The target was the ATPase AAA-type core domain-containing protein from Helicobacter felis.

Target sequence: MDLMFEENLFYLWSNRIGQQSQAKSQEEIKFGIDGEYAFAYYHDNKQTLNQDLHRDMQGILDIDLELFTEKVGDGVHVTFRKSGTANPFSPFNVGAGVSYVAKILIIALSLKENDIFLIENPEIHLHPKAIANLASFFAKLIACKKIQLIIETHSAYFLHKLRHEVYKKNLASDAVRFFYKDQPNKNFEVIDIGAGGRLVNPNKEPISFPTGFLDVGLDELLEIM

Starting minibinder: DPFADINPLGINILLSNDAEARRELRRVLRALYEEARRIFADPDDTPAEKLEKIRKLHVQILRAAAAGTFDLDRFEFDPDA

Modelled complex:
């Protein structure tokens, strides 16, 4: 397999674009680091992506919205619609998280083996349950494909959901590693997940939660020991 | 060395609650992205050589960023290390 730029390496930075009512096509760039071409890429690939995108958006957002794209000039017009209705919604008339999640999913569902996907702040505009569902989606993605995800986040929901996925055996314990930075210019603390979903250091010794991360609510709902 | 055992087929999470530390983590990701682009652009390497360089790059960037005094803007990738 040949590894080519933006064929095997993808990046969505924190200042990326979410909502677009129109998206331009680009022949040499699939998505862009702003995600500005993602909806046009979806249009050209929707026969392979449509069903999986709809399923996973519903699983993450708990909203039954389907992405629609229509060729207009040198780009596409973008709307969302509830299943079974003809009423289109502009991306600006649904929650902002819908467009951000859709773009993450368009890229993630297009990944092939040995691909690398870099994402800053994937939880932008998402409420806690959606953040946890997004983490679960990523866990399932890497359980099914030989890919690498490198994710920057501040969300305790992300951390604890990945622990829960290891506990449930949906995610191998050695498939997840955290690099925690408590303060600027300080060393990383490396944190792994043990077989029971416990946080461990690289020597497999149990550790407590990093300072500043709350475990409220998740411990009551999760059977993490 | 925990960075030497990074699984290139999994999830690596850069985590912080501190706003400035988060900006540093984003600079780490940006440095990885920019240098990986240079590796992919090199016409003299086979796909297998590029993959090995990406693995080495990942290790070197995370090790340098872990040092606590690292200036990510002056990072130099050593493909022969």
């Amino acid at each position: 397999m040949d590894l080519m730029f933006e064929e095997n390496l993808f990046y969505l930075w924190s200042n990326r674009i979410g909502q677009q009512s129109q998206a331009k096509s680009q022949e040499e760039i699939k998505f862009g680091i702003d995600g500005e071409y993602a909806f046009a890429y979806y249009h050209d690939n929707k026969q392979t992506l449509n069903q999986d995108l709809h399923r996973d958006m519903q699983g993450i957002l708990d909203i039954d919205l389907e992405l629609f794209t229509e060729k207009v000039g040198d780009g596409v017009h973008v709307t969302f619609r509830k299943s079974g209705t003809a009423n289109p919604f502009s991306p600006f008339n649904v929650g902002a998280g819908v467009s951000y999640v859709a773009k993450i999913l368009i890229i993630a569902l297009s990944l092939k083996e040995n691909d690398i996907f870099l994402i800053e702040n994937p939880e932008i505009h998402l409420h806690p349950k959606a953040i946890a569902n997004l983490a679960s989606f990523f866990a399932k993605l890497i359980a099914c494909k030989k890919i690498q995800l490198i994710i920057e986040t501040h969300s305790a929901y992300f951390l604890h959901k990945l622990r829960h996925e290891v506990y449930k055996k949906n995610l191998a314990s050695d498939a997840v590693r955290f690099f925690y930075k408590d303060q600027p210019n300080k060393n990383f603390e490396v944190i792994d997940i043990g077989a029971g979903g416990r946080l461990v250091n690289p020597n497999k010794e149990p550790i407590s939660f990093p300072t500043g991360f709350l475990d409220v609510g998740l411990d009551e709902l999760l059977e993490i020991m | 060395d925990p960075f030497a055992d990074i699984n290139p087929l999994g999830i690596n999470i850069l985590l912080s609650n501190d706003a400035e530390a988060r900006r540093e983590l984003r600079r780490v990701l940006r440095a990885l992205y920019e240098e990986a682009r240079r590796i992919f652009a090199d016409p003299d390497d086979t796909p297998a050589e590029k993959l090995e360089k990406i693995r080495k790059l990942h290790v070197q960037i995370l090790r340098a960023a872990a040092a606590g005094t690292f200036d990510l803007d002056r990072f130099e990738f050593d493909p022969d290390a």

All structures and effects on binding described here were computed predictions, and none was measured.

## Step 1: N12E

The N12E variant was a stronger predicted binder than the starting design. Position 12, on the binder's strand, kept its backbone hydrogen bonds to target L149 and I151 and its packing against F179. The longer glutamate also reached target I150, which may have helped, although hydrogen bonds from binder P8 and H58 to target Q148 disappeared. This variant became the working design.

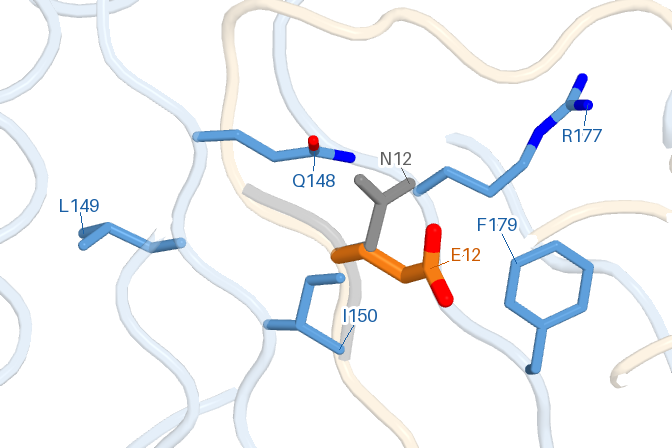
N12E near target Q148, I150 and F179, with the old side chain gray, the new one orange and target residues blue. Throughout, dashed lines are the polar contacts of just the one model drawn; only those that persist from model to model count as bonds in the text.

## Step 2: E20Q and R37N

E20Q with R37N rendered the binder neither more nor less potent in the model, and neither was kept. Both sit in the binder's first helix. Glutamine rested on target P184 as glutamate had, and position 37 only grazed the target around F5 before and after. Neither charge appeared important.

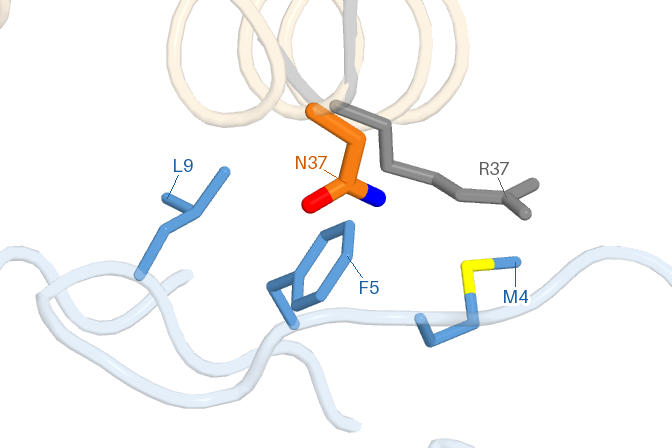
R37N near target M4, F5 and L9.

## Step 3: A21K and R37E

Predicted binding worsened sharply with A21K and R37E, so both were dropped. The model could not place this variant reliably. Binder A21 had nestled against target K181, Q183 and P184, where a long, positive lysine might be crowded or repelled. The charge reversal at 37, which had lain near target D2, could also have contributed.

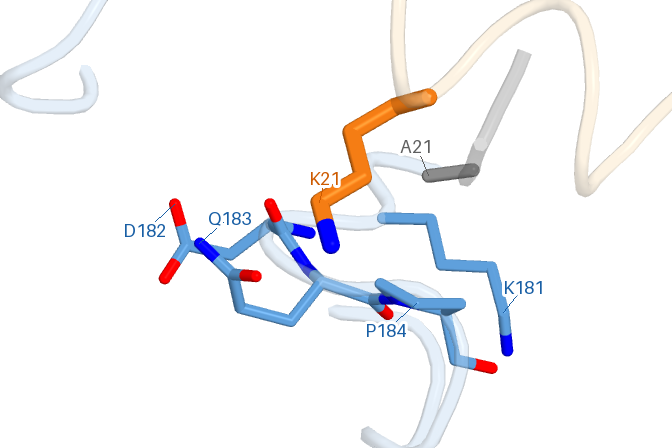
A21K laid onto the earlier design's pose, near target K181, Q183 and P184.

## Step 4: I13V and L25V

I13V with L25V likely made the binder looser than the working design, and the pair was discarded. On the binder's strand, I13 had filled a hydrophobic pocket of target I151, F158, L162 and F178; the shorter valine reached only F178. In the first helix, V25 retained leucine's contacts with target K181 and F188 and added E152. The underfilled pocket was the more evident explanation, though neither mutation was tried alone.

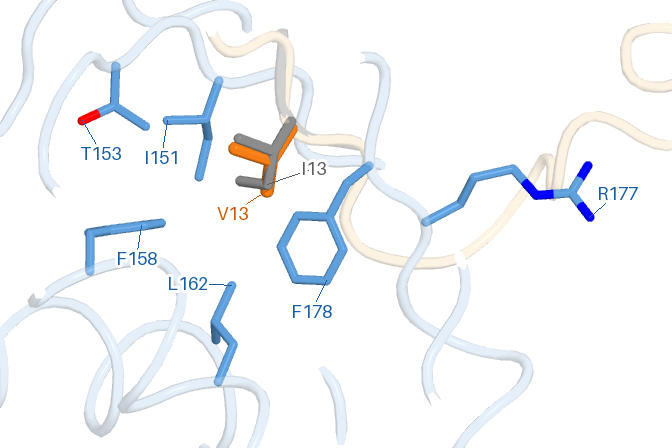
I13V near target I151, F158, L162 and F178.

## Step 5: E12T and L15M

Under E12T and L15M, the computed affinity hardly moved, and the working design stood. Threonine preserved the strand pairing and the packing on target I150 and F179, suggesting that position 12 needed no negative charge. Methionine at 15 kept its backbone bonds but exchanged target H154, Y180 and F213 for L159 and F178.

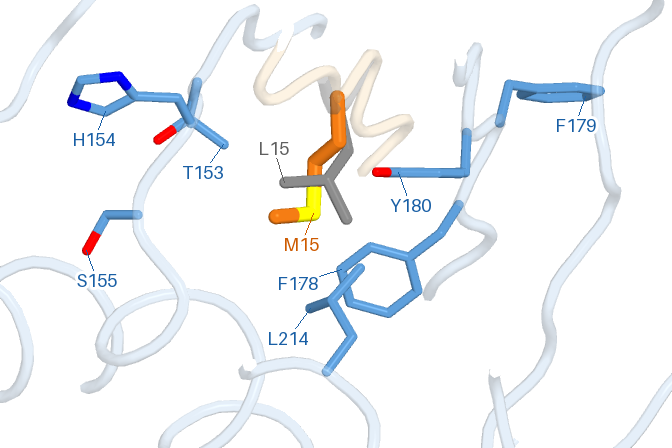
L15M near target T153, H154, F178 and Y180.

## Step 6: R26E and L51I

The R26E and L51I variant was a far weaker predicted binder, with no dependable pose, and was abandoned. R26, in the binder's first helix, had formed a salt bridge with target E152 and lain against S14 and E120. A glutamate there would face like charges, a plausible cause of the loss. The second-helix mutation at 51, which had touched target N114, could not be judged separately.

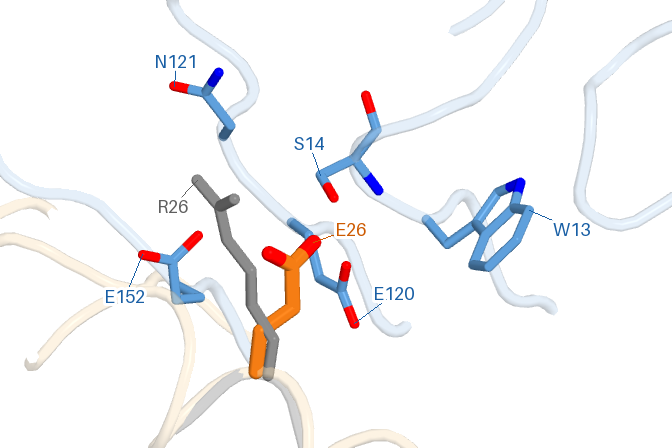
R26E laid onto the earlier design's pose, near target S14, E120 and E152.

## Step 7: A41R

A41R left the binder's modelled potency about the same and was not retained. This first-helix alanine had made no lasting contact with the target, and arginine merely brushed target L3, apparently too peripheral a contact to matter.

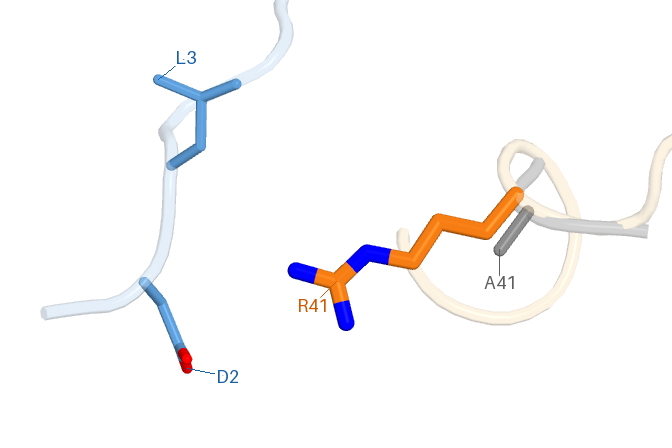
A41R near target D2 and L3.

## Step 8: P2Q and R30E

The predicted verdict on P2Q with R30E was steady binding, and neither was adopted. In the binder's opening loop, Q2 kept the backbone bond to target R177 and the contact with V190, adding a hydrogen bond to N187. In the first helix, R30 had leaned on target Y11, whereas glutamate only skimmed Y11 and E120. The effects were either small or offsetting.

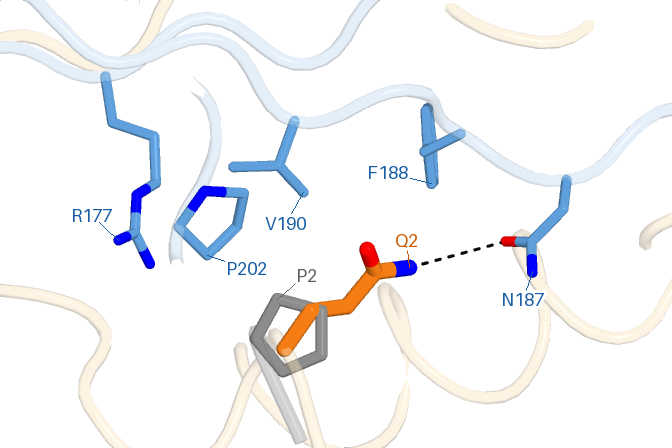
P2Q near target R177, N187 and V190.

## Step 9: L32Y and A66N

L32Y with A66N was expected to make the binder tighter, and both entered the working design. In the first helix, tyrosine kept leucine's contact with target L118 and extended to I150, which binder E12 no longer touched. In the second helix, A66 had scarcely reached the target, but asparagine settled against N187 and F188 and hydrogen-bonded to the F188 backbone. Binder Y33, A36 and F40 also gained hydrophobic contacts. Either larger side chain, or both, could have produced the gain.

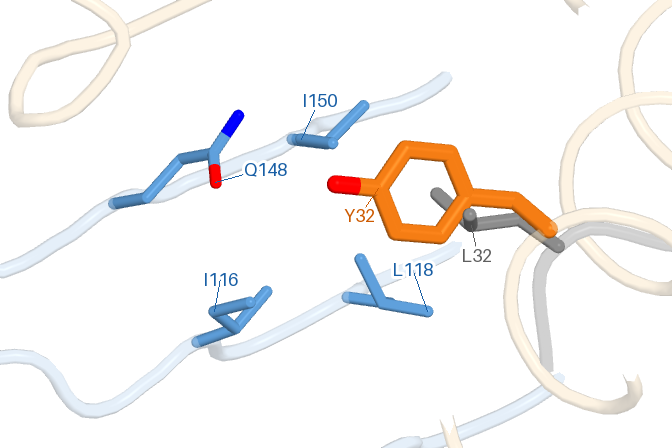
L32Y near target L118 and I150.

## Step 10: E24S and I54L

Under E24S and I54L, predicted affinity stayed level, so the pair was set aside. E24, in the binder's first helix, had made a salt bridge with target K181 and a hydrogen bond to the N185 backbone, and serine lost both. In the second helix, leucine at 54 met target I116 more lightly than isoleucine. New contacts elsewhere, including binder S16 with target K181, may have compensated.

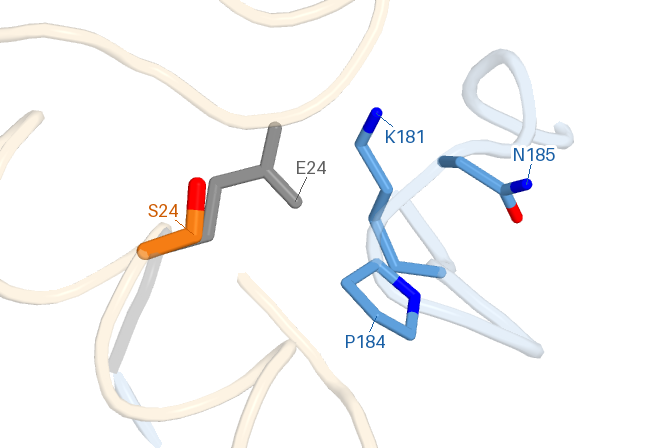
E24S near target K181, P184 and N185.

## Step 11: L15I and A36Y

The variant carrying L15I and A36Y was predicted to bind more weakly than the working design and was not kept. Isoleucine preserved the strand pairing but lost target H154, while neighboring binder N17 lost its bond to the target G212 backbone. Tyrosine at 36, in the first helix, kept target L9, added F5 and hydrogen-bonded to the backbone of E6 and E7. Branching close to the backbone at 15, or bulk at 36, may have disturbed the fit despite these additions.

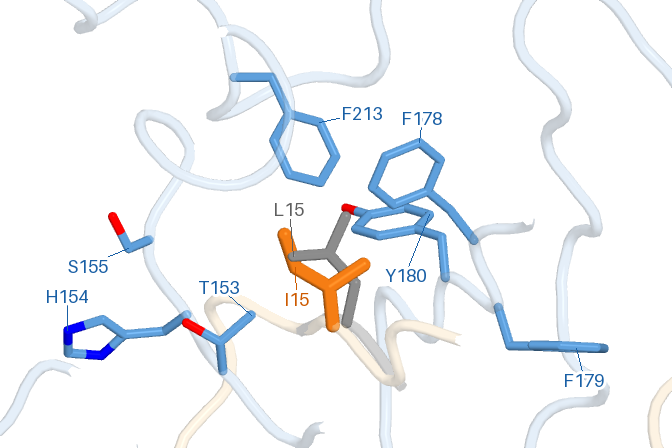
L15I near target T153, H154, Y180 and F213.

## Step 12: E24S and A41S

E24S with A41S rendered the binder no more or less potent in the prediction, and the working design was unchanged. Serine at 24 again gave up the salt bridge to target K181, while position 41 traded a glancing contact with target D2 for one with F5. This repeat suggested that the bridge was dispensable.

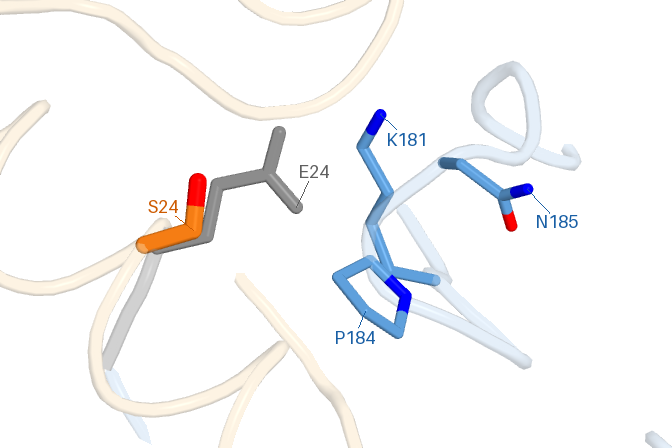
E24S beside target K181, P184 and N185.

## Step 13: N17D and E24Q

Computed binding held steady with N17D and E24Q, and neither was carried forward. In the loop after the binder's strand, D17 stayed against target F213 and hydrogen-bonded to H154 instead of the G212 backbone. Q24 replaced the salt bridge with a neutral hydrogen bond to target K181 and also engaged P184. These polar exchanges seemed roughly equivalent.

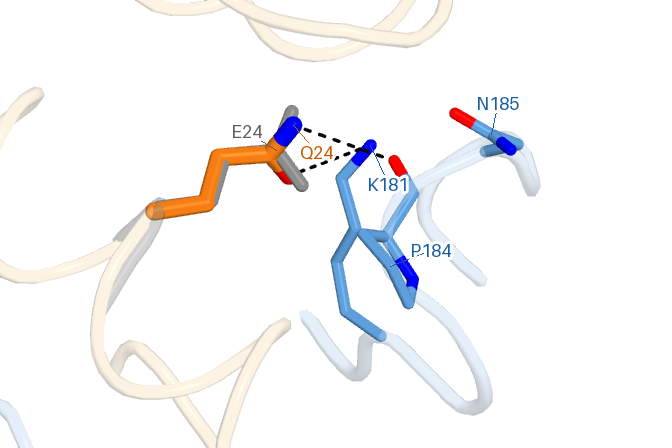
E24Q near target K181, P184 and N185.

## Step 14: P2A

P2A likely made the binder neither tighter nor looser, and proline stayed. Alanine lost the contact with target P202 but kept V190 and the backbone bond to R177. As with glutamine earlier, the proline ring seemed unnecessary.

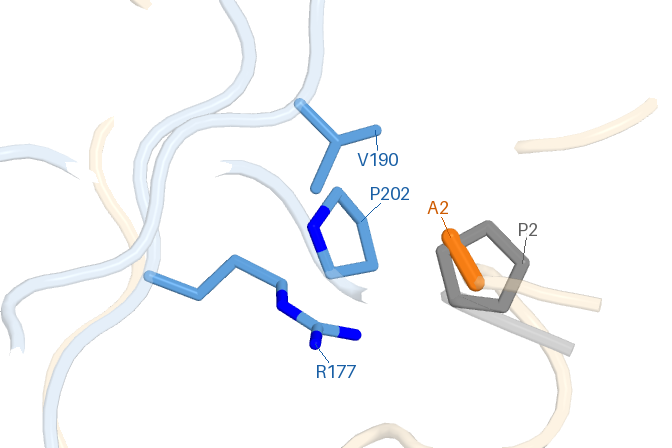
P2A near target R177, V190 and P202.

## Step 15: L25P and I54A

Under L25P and I54A, predicted affinity fell steeply and no credible complex emerged, so both were rejected. Binder L25 had lain against target F188, and I54 against I116. Proline lacks the backbone amide hydrogen that a helix needs and may have distorted the first helix, while alanine would remove hydrophobic bulk from the second. Their shares of the loss were unknown.

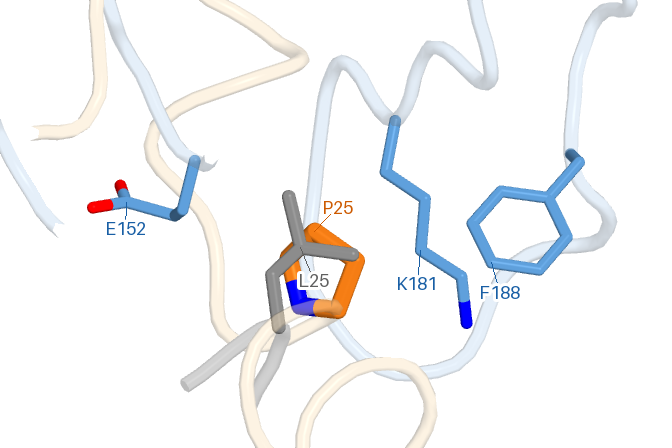
L25P laid onto the earlier design's pose, near target E152, K181 and F188.

## Step 16: L15M

The L15M variant was about equal to the working design in predicted binding, and leucine was retained. Methionine kept target T153 and F213 and traded H154 and Y180 for L159 and F178. As in step 5, a flexible hydrophobic side chain seemed able to find comparable packing here.

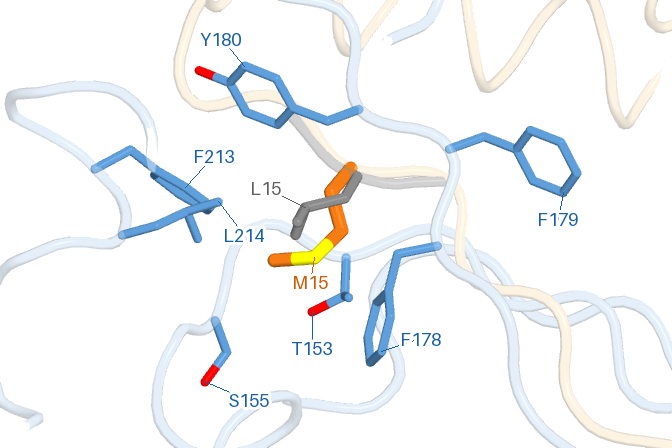
L15M near target T153, F178, Y180 and F213.

## Step 17: L14Y

L14Y left the binder's expected potency essentially unchanged and was not taken up. This strand position kept its backbone bonds to target I151 and T153 and its packing on I150 and F179, while exchanging E152 for F188. There appeared to be room for a ring, but no benefit from it.

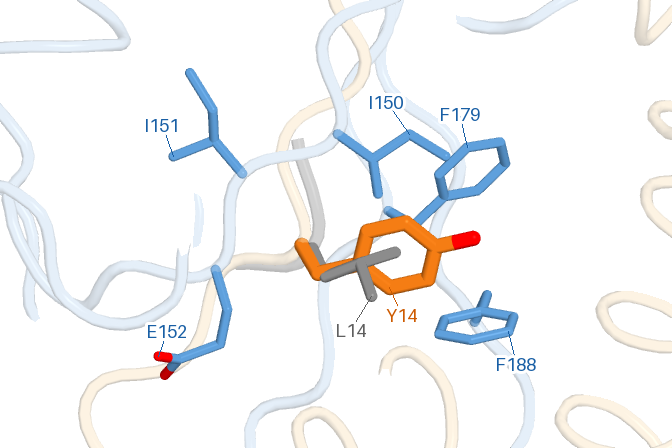
L14Y near target I150, E152, F179 and F188.

## Step 18: L9N and L51F

Predicted binding improved with L9N and L51F, and both joined the working design. In the loop before the binder's strand, L9 had touched target K146 and I147. Asparagine kept K146 and hydrogen-bonded to the I147 backbone, a bond that a leucine side chain cannot make. In the second helix, F51 kept target N114 and also reached N8. Binder N7 gained a backbone bond to target Q148 as well. The gain could not be assigned to either mutation alone.

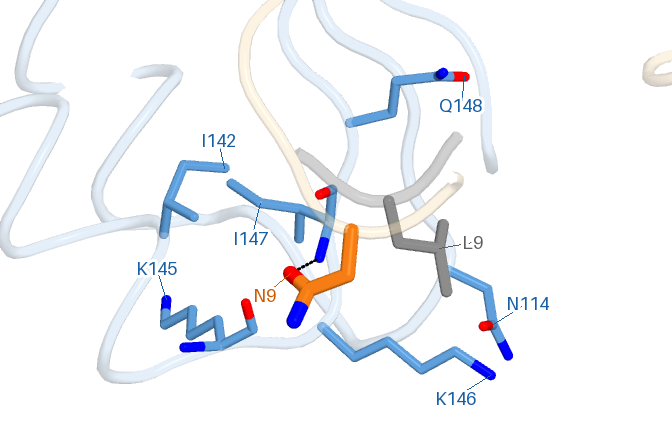
L9N near target K146, I147 and Q148.

## The resulting design

The best design overall carried L9N, N12E, L32Y, L51F and A66N. It was predicted to bind far better than the starting design, with a confidently modelled interface.

Final sequence: DPFADINPNGIEILLSNDAEARRELRRVLRAYYEEARRIFADPDDTPAEKFEKIRKLHVQILRAANAGTFDLDRFEFDPDA

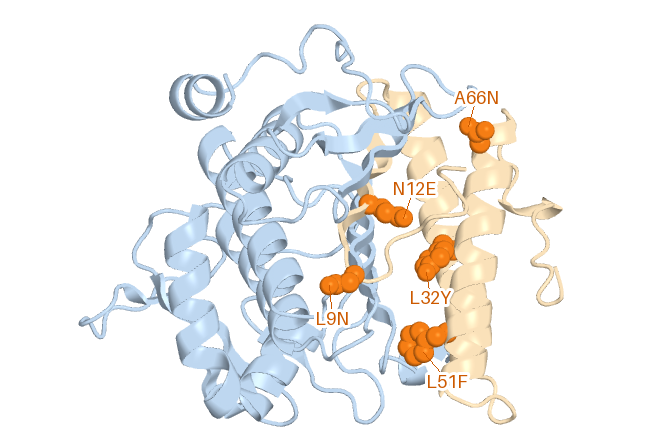
The whole final complex, with the target pale blue, the binder pale orange and side chains that differ from the start shown as orange spheres.

## What the target wants

The predictions favored a binder strand, residues 10 to 16, paired through its backbone with target I147 to T153 on one side and A175 to K181 on the other. Hydrophobic side chains anchored it: I11 against target F138 and I142, isoleucine at 13 in the pocket by I151 and F178, and leucine or methionine at 15. Position 12 accepted glutamate or threonine, and position 14 leucine or tyrosine.

Around the strand, the favored designs kept binder R22 and R26 facing the acidic patch of target E120, E123 and E152, a small residue at 21, leucine at 25, and isoleucine or leucine at 54. Predicted gains came, in paired mutations, with aromatic rings at 32 and 51 and with asparagines at 9 and 66 that bonded to the target's backbone. Binder positions 2, 20, 24 and 41 offered little leverage.

The changes to avoid were inferred from pairs that lowered predicted binding: glutamate at 26, proline or valine at 25, lysine at 21, and shorter side chains at 13 or 54 were the chief suspects, along with the combination of L15I and A36Y.